A histidine stands out on one helix of the target, an Hpt domain-containing protein from Thalassococcus. In Hpt domains, such a histidine typically relays a phosphoryl group between signalling proteins. The binder considered here is a helical minibinder of 93 residues. All structures and binding effects below are computed predictions, and none is an experimental observation.

Target sequence: MMSGQSTLEEGLSRIRQSFVTRLSGYSVDLLAFLAAPSSIETVDSALFALHKISGSAATLGFSELGMQSKQAEEILREDLTKYAYPSDISVDAVRVVYLTSQEILDASA

Starting binder sequence: NRRRRLRERYKEEYYEELEEIYEFFEEIKKAIEEDPEDYKEFEDLFDAIEKRYEITLKAIDDDDDDADDAFDAFLSALLLFIQLVRQLRRRRQ

The two are predicted to dock like this:
Amino acid sequence: MMSGQSTLEEGLSRIRQSFVTRLSGYSVDLLAFLAAPSSIETVDSALFALHKISGSAATLGFSELGMQSKQAEEILREDLTKYAYPSDISVDAVRVVYLTSQEILDASA
Amino acid sequence: NRRRRLRERYKEEYYEELEEIYEFFEEIKKAIEEDPEDYKEFEDLFDAIEKRYEITLKAIDDDDDDADDAFDAFLSALLLFIQLVRQLRRRRQ
């Protein structure tokens, strides 16, 4: 009873921790975007980071982060299509993702 | 060249993430394979997840625009696998 359930939960915990480690790198990319949102390089890096977070976070139990990241990615892509640069709304949405990421990283330290 | 270097960095992160998740899948698969009745129940799902892994690995190798979608499909299949393993464990309790 305990061994079978324990093995699965230990594996999930290990994969969640691995995601948190990678989130640290994604967080750096988001911060670079917040510091320089009109740079093509930081925009591309932020979109990739947002997509990776949104695809993984909910599956691994970080549902709020996943939802926020999906919303930020959608808003940012829409801005780039319409205006060719990020609006204040996009920057604010990415900031929310960054701050939630920092809370998770701080709690895991 | 800067965009290419950024994509190469994220490609390496894709490989690392994919490998870690696949190792978890393999650990659980090996535990299930020890019981022939459990193996039979999950055999088609194991094959589907392994096929998704191969598709994703090839998409990453090829710098395919669909690599993100392939990775998401692999994660979705893994979530279903985890849910079914939890159901199996509850039946055995």

The binder lays helices 1 and 3 across a site that is mostly polar and aromatic at one end, around target His51, Phe48, Lys52 and Arg22, and hydrophobic at the other, around target Leu8, Leu12 and Ile15. Every substitution is made in the binder, and each variant is built on and compared with the best design so far, called the template.

## Variant 1: positions 9, 13, 20 and 28

Taken together, Arg9→Tyr, Glu13→Arg, Glu20→Met and Ile28→Leu are a predicted loss for binding. In the template, Glu20 on helix 1 hydrogen-bonds to target Ser18 and forms a salt bridge with target Arg22, a role methionine cannot fill. The variant cannot be placed reliably on the target, however, so its contacts are unknown and no single substitution can be blamed. The template stays.

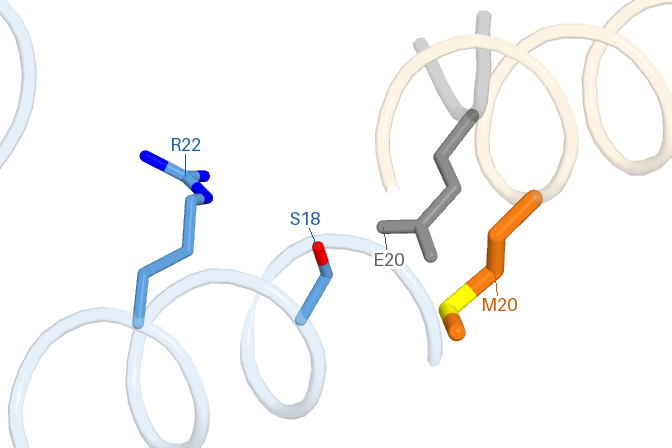
Glu20→Met beside target Ser18 and Arg22, with the old side chain gray, the new one orange and target residues blue. Only one of the repeated predictions is pictured each time, with dashes for its possible hydrogen bonds; the description keeps to bonds found in a majority of the models.

## Variant 2: positions 13 and 16

Glu13→Asp and Glu16→Pro are expected to leave binding on par with the template. Both glutamates only graze the target from helix 1. Asp13 hydrogen-bonds to target Tyr26 and packs against target Phe48 and Lys52, while Pro16 makes no lasting contact. Salt bridges at the binder's N-terminus shift or disappear, perhaps offsetting the gain. Neither substitution is kept.

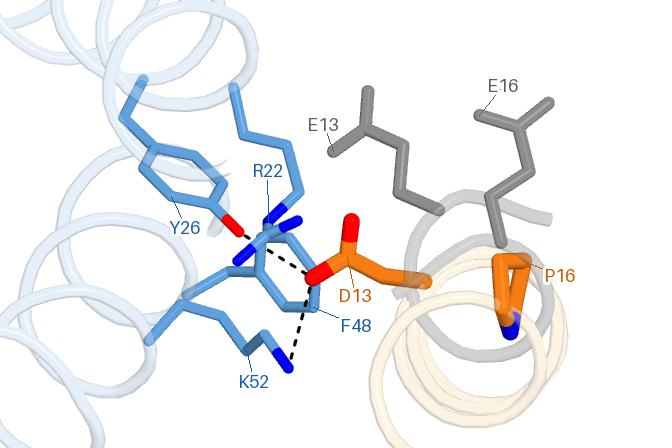
Glu13→Asp and Glu16→Pro with target Arg22, Tyr26, Phe48 and Lys52.

## Variant 3: positions 24 and 27

Phe24→Tyr with Glu27→Asp yields a binder predicted to grip less firmly. In the template, Phe24 on helix 1 nestles among target Leu8, Gly11, Leu12 and Ile15, and Glu27 pairs with target Arg14. A hydroxyl may be unwelcome in that nonpolar patch, or aspartate too short for the salt bridge, but the modelled complex is too uncertain to tell. The pair is dropped.

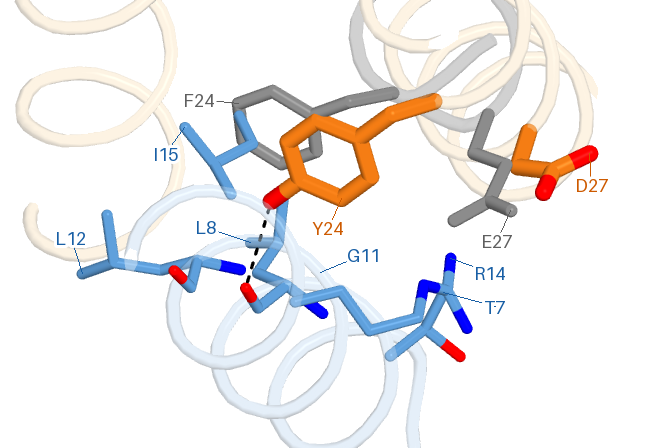
Phe24→Tyr and Glu27→Asp with target Leu8, Gly11, Leu12, Arg14 and Ile15.

## Variant 4: positions 21 and 28

With Ile21→Val and Ile28→Val, the design is expected to bind about as strongly as before. Like the isoleucines they replace on helix 1, Val21 brushes target Ile15 and Val28 rests on target Leu8. These hydrophobic contacts appear to tolerate slightly smaller side chains. The template is unchanged.

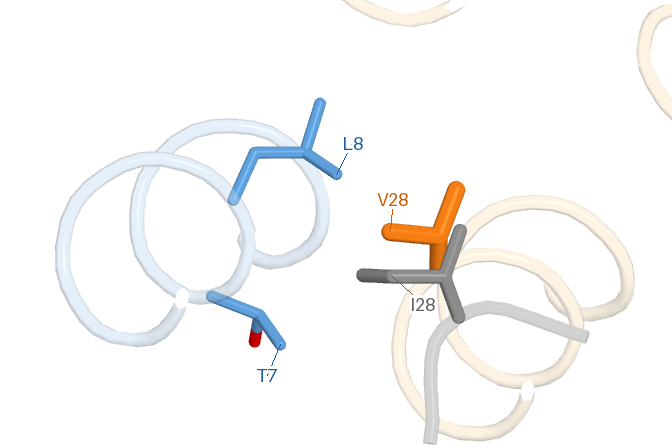
Ile28→Val beside target Thr7 and Leu8.

## Variant 5: positions 3, 17, 19 and 43

Against the template, the combination of Arg3→Lys, Glu17→Val, Glu19→Lys and Glu43→Ala loses on predicted binding. Glu17 on helix 1 forms salt bridges with target Arg22 and Lys52 and a hydrogen bond with target Ser56, none of which valine can supply. That makes it the leading suspect, although it is not changed alone and no dependable structure of the complex emerges. The set is discarded.

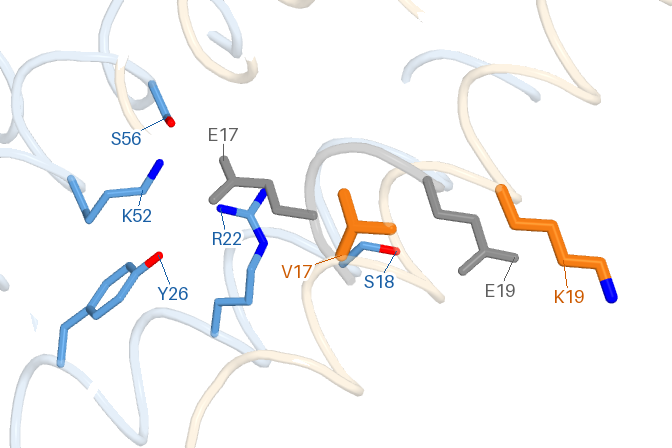
Glu17→Val and Glu19→Lys with target Ser18, Arg22, Tyr26, Lys52 and Ser56.

## Variant 6: position 68

After Asp68→Thr, the computed affinity is about the same. Asp68 on helix 3 lies against target His51, and threonine, also short and polar, keeps that contact and adds a hydrogen bond. Elsewhere, binder Arg2 loses its salt bridge to target Glu41. Aspartate is retained.

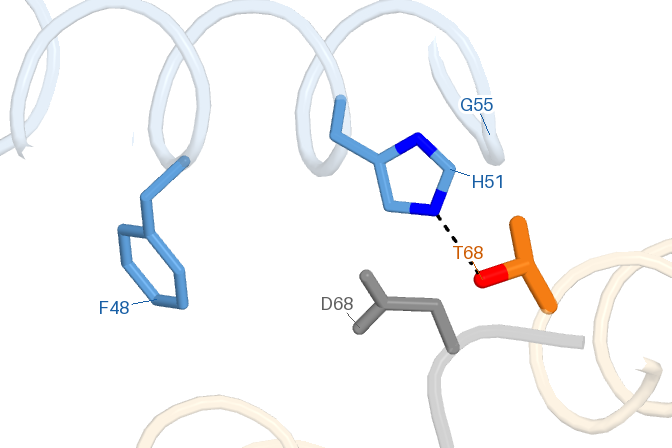
Asp68→Thr beside target Phe48, His51 and Gly55.

## Variant 7: positions 2, 47, 72 and 76

Arg2→Asn, Asp47→Ala, Asp72→Ala and Ser76→Ala amount to a predicted gain for binding. Asn2 still touches target Glu41, without the salt bridge, and position 47 on helix 2 stays out of the interface. On helix 3, Ala72 and Ala76 skim target Gly55 and Thr59, respectively.

New packing appears between binder Leu6 and target Ser45, binder Ile21 and target Ile15, and binder Leu75 and target Leu60. Small, helix-favoring alanines may let the surfaces settle closer, but the credit belongs to the group. This variant becomes the template.

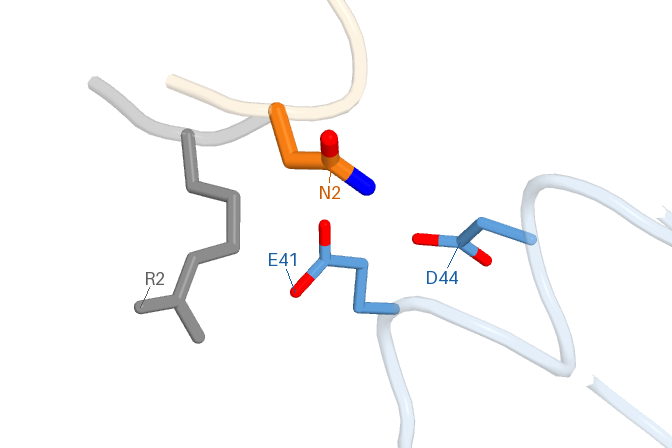
Arg2→Asn beside target Glu41 and Asp44.

## Variant 8: position 10

In predicted binding, Tyr10→Gly makes the design far superior to the template. Tyr10 on helix 1 presses against target Tyr26, Phe48 and Lys52 and hydrogen-bonds to target Asp29, whereas glycine only grazes Phe48 and Lys52. With the ring gone, binder Glu13 packs against target Tyr26 and forms a salt bridge with target Lys52.

A reasonable inference is that tyrosine crowds this spot and obstructs a better arrangement, so even a well-connected residue can be a liability. Gly10 is carried forward.

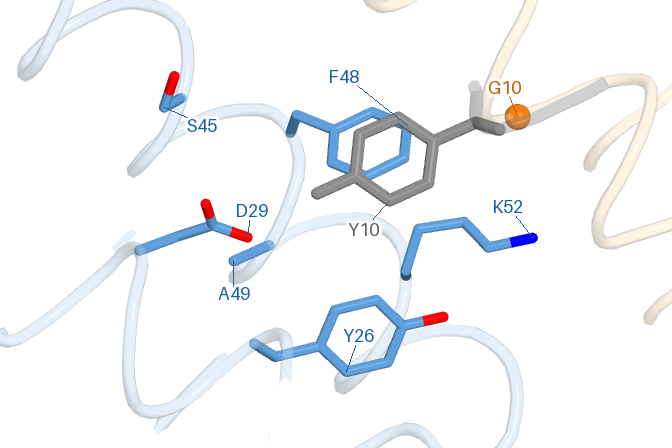
Tyr10→Gly with target Tyr26, Asp29, Phe48 and Lys52.

## Variant 9: positions 19 and 79

Glu19→Lys and Leu79→Ile give a binder modelled to hold the target more firmly. Position 19 on helix 1 makes no persistent contact with either side chain, and position 79 on helix 3 leans on target Thr59 before and after. The contacts do not explain the improvement. Both substitutions enter the template.

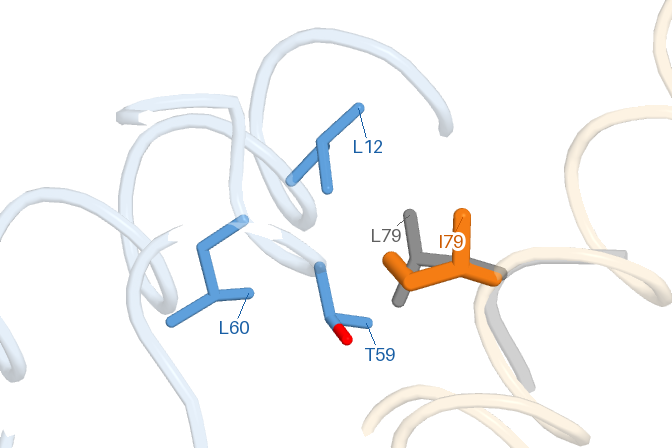
Leu79→Ile beside target Leu12, Thr59 and Leu60.

## Variant 10: position 68

If the template receives Asp68→Gln, it is predicted to bind less strongly. By now Asp68 both touches target His51 and hydrogen-bonds to it. Glutamine does the same, and also bonds to the histidine's backbone and reaches target Gly55, so the contacts alone would suggest a gain. Since the short, neutral threonine is tolerated in variant 6, the cost may lie in ordering a longer, more flexible side chain. Asp68 stays.

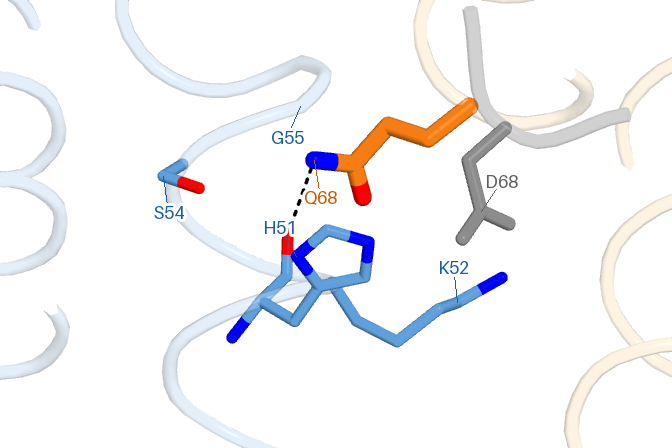
Asp68→Gln with target His51, Lys52, Ser54 and Gly55.

## Variant 11: position 85

Val85→Thr is expected to lose to the template on binding. Either residue meets target Leu8 from helix 3, but threonine replaces a methyl group with a hydroxyl, which probably gives up water for little return beside a leucine. Binder Ile21 also loses its packing against target Ile15. Valine is kept.

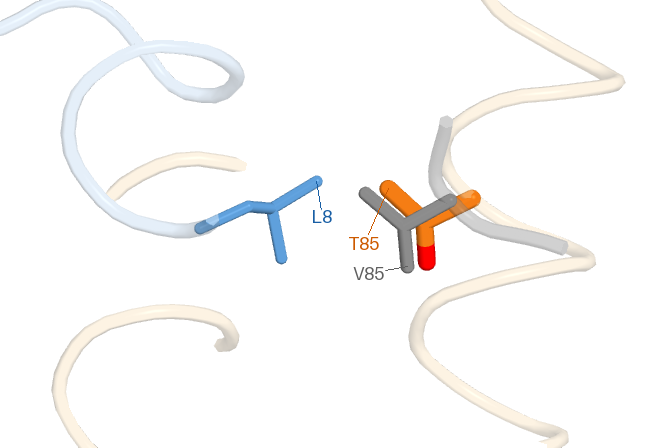
Val85→Thr beside target Leu8.

## Variant 12: positions 21 and 75

After Ile21→Phe and Leu75→Ile, the predicted affinity is far lower. Phe21 on helix 1 keeps the contact with target Ile15 and extends to target Leu60. On helix 3, Leu75 spans target Ser56, Thr59 and Leu60, whereas Ile75 holds only Thr59. The ring may crowd the interface, or the β-branched isoleucine may lack leucine's reach; the effects cannot be separated. Neither is adopted.

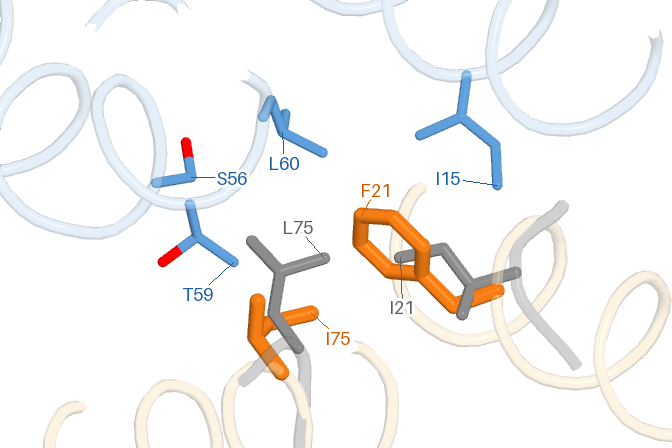
Leu75→Ile and Ile21→Phe with target Ile15, Ser56, Thr59 and Leu60.

## Variant 13: positions 14 and 34

Tyr14→Gln with Glu34→Asn is a computed loss for binding. Direct contacts from these helix 1 positions change little: residue 14 still brushes target Lys52, and residue 34 gives up a faint touch on target Met1. Binder Glu13, however, loses its packing and salt bridge with target Lys52, suggesting that the tyrosine ring may help align that pair. The template stands.

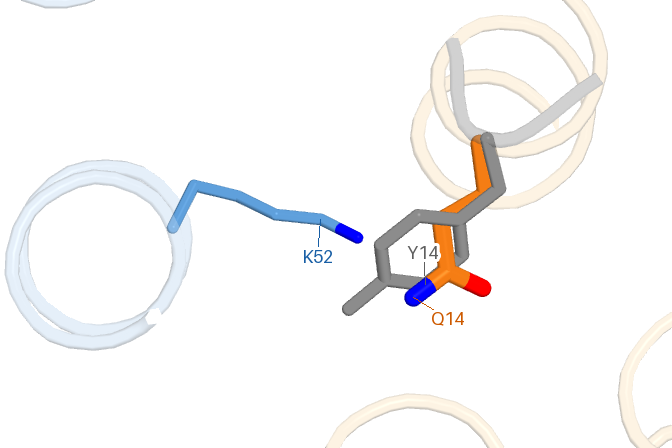
Tyr14→Gln beside target Lys52.

## Variant 14: position 24

Phe24→Ile leaves the design on par with the template in modelled binding. Isoleucine keeps contact with target Gly11 and Ile15 but trades target Leu8 and Leu12 for Arg14. Elsewhere, binder Glu16 gains a salt bridge with target Arg22, while binder Glu13 loses some packing. A nonpolar side chain apparently serves here without being aromatic. Phe24 remains.

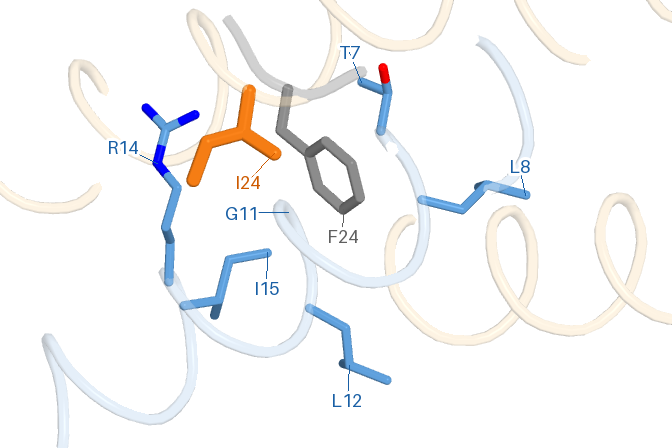
Phe24→Ile with target Leu8, Gly11, Leu12, Arg14 and Ile15.

## Variant 15: positions 32 and 78

Ile32→Phe and Leu78→Phe produce a binder with a firmer predicted grip. Leu78 on helix 3 scarcely reaches target Ile15, whereas the larger Phe78 packs against it, plausibly filling a hydrophobic gap. Position 32 on helix 1 has no stable target contact but could contribute indirectly. The gain comes although binder Glu27 loses its salt bridge to target Arg14. Both substitutions are carried forward.

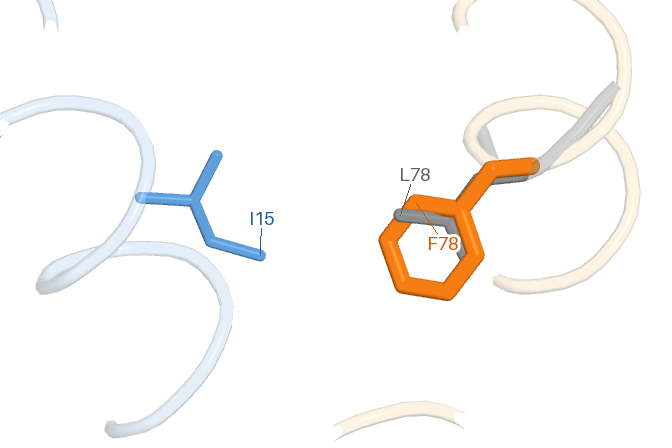
Leu78→Phe beside target Ile15.

## Variant 16: positions 3 and 82

With Arg3→Lys and Ile82→Val, the design is predicted to bind about as strongly as the template. Lys3 on helix 1 preserves the salt bridge to target Asp44, and Val82 on helix 3 keeps contact with target Leu8 while adding target Leu12. Each substitution conserves the chemistry of its position, which probably accounts for the tie. Neither is kept.

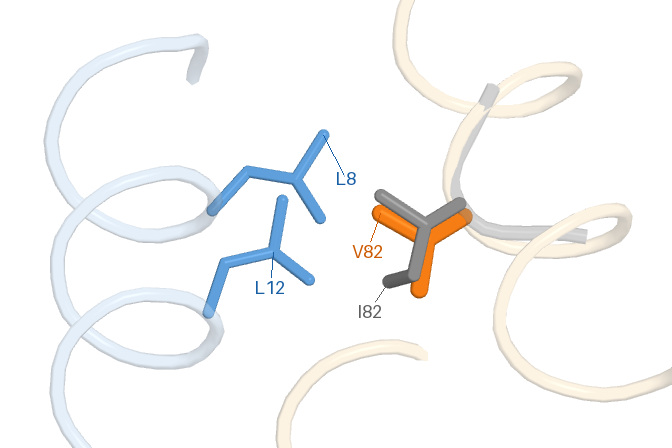
Ile82→Val beside target Leu8 and Leu12.

## The resulting design

The best design is variant 15, predicted to bind far better than the start. It carries Arg2→Asn, Tyr10→Gly, Glu19→Lys, Ile32→Phe, Asp47→Ala, Asp72→Ala, Ser76→Ala, Leu78→Phe and Leu79→Ile, and its interface is modelled with confidence.

Final binder sequence: NNRRRLRERGKEEYYEELKEIYEFFEEIKKAFEEDPEDYKEFEDLFAAIEKRYEITLKAIDDDDDDADDAFAAFLAAFILFIQLVRQLRRRRQ

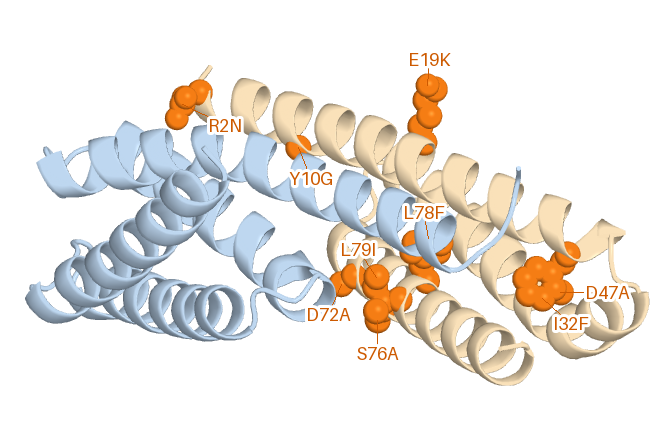
The final complex, with the target pale blue, the binder pale orange and side chains that differ from the start as orange spheres.

At the hydrophobic end of the site, the predictions favor nonpolar cover. Binder Phe24, Ile28, Ile82 and Val85 surround target Leu8, and binder Ile21, Phe24 and Phe78 meet target Ile15. Nearer the middle, binder Leu75 and Ile79 rest on target Thr59. Several hydrophobic exchanges are tolerated, but a hydroxyl at position 85 is disfavored, as are Tyr24 combined with Asp27 and, especially, Phe21 combined with Ile75.

At the polar end, they favor complementary charges: acidic binder residues 13 and 17 facing target Lys52 and Arg22, with binder Tyr14 alongside, and basic binder residues 3 and 9 facing target Asp44 and Asp29. Target His51 is better served by a short polar residue at binder position 68 than by glutamine. Above all, the predictions favor leaving room beside target Phe48 and Lys52, with glycine at binder position 10 in place of a bulky tyrosine.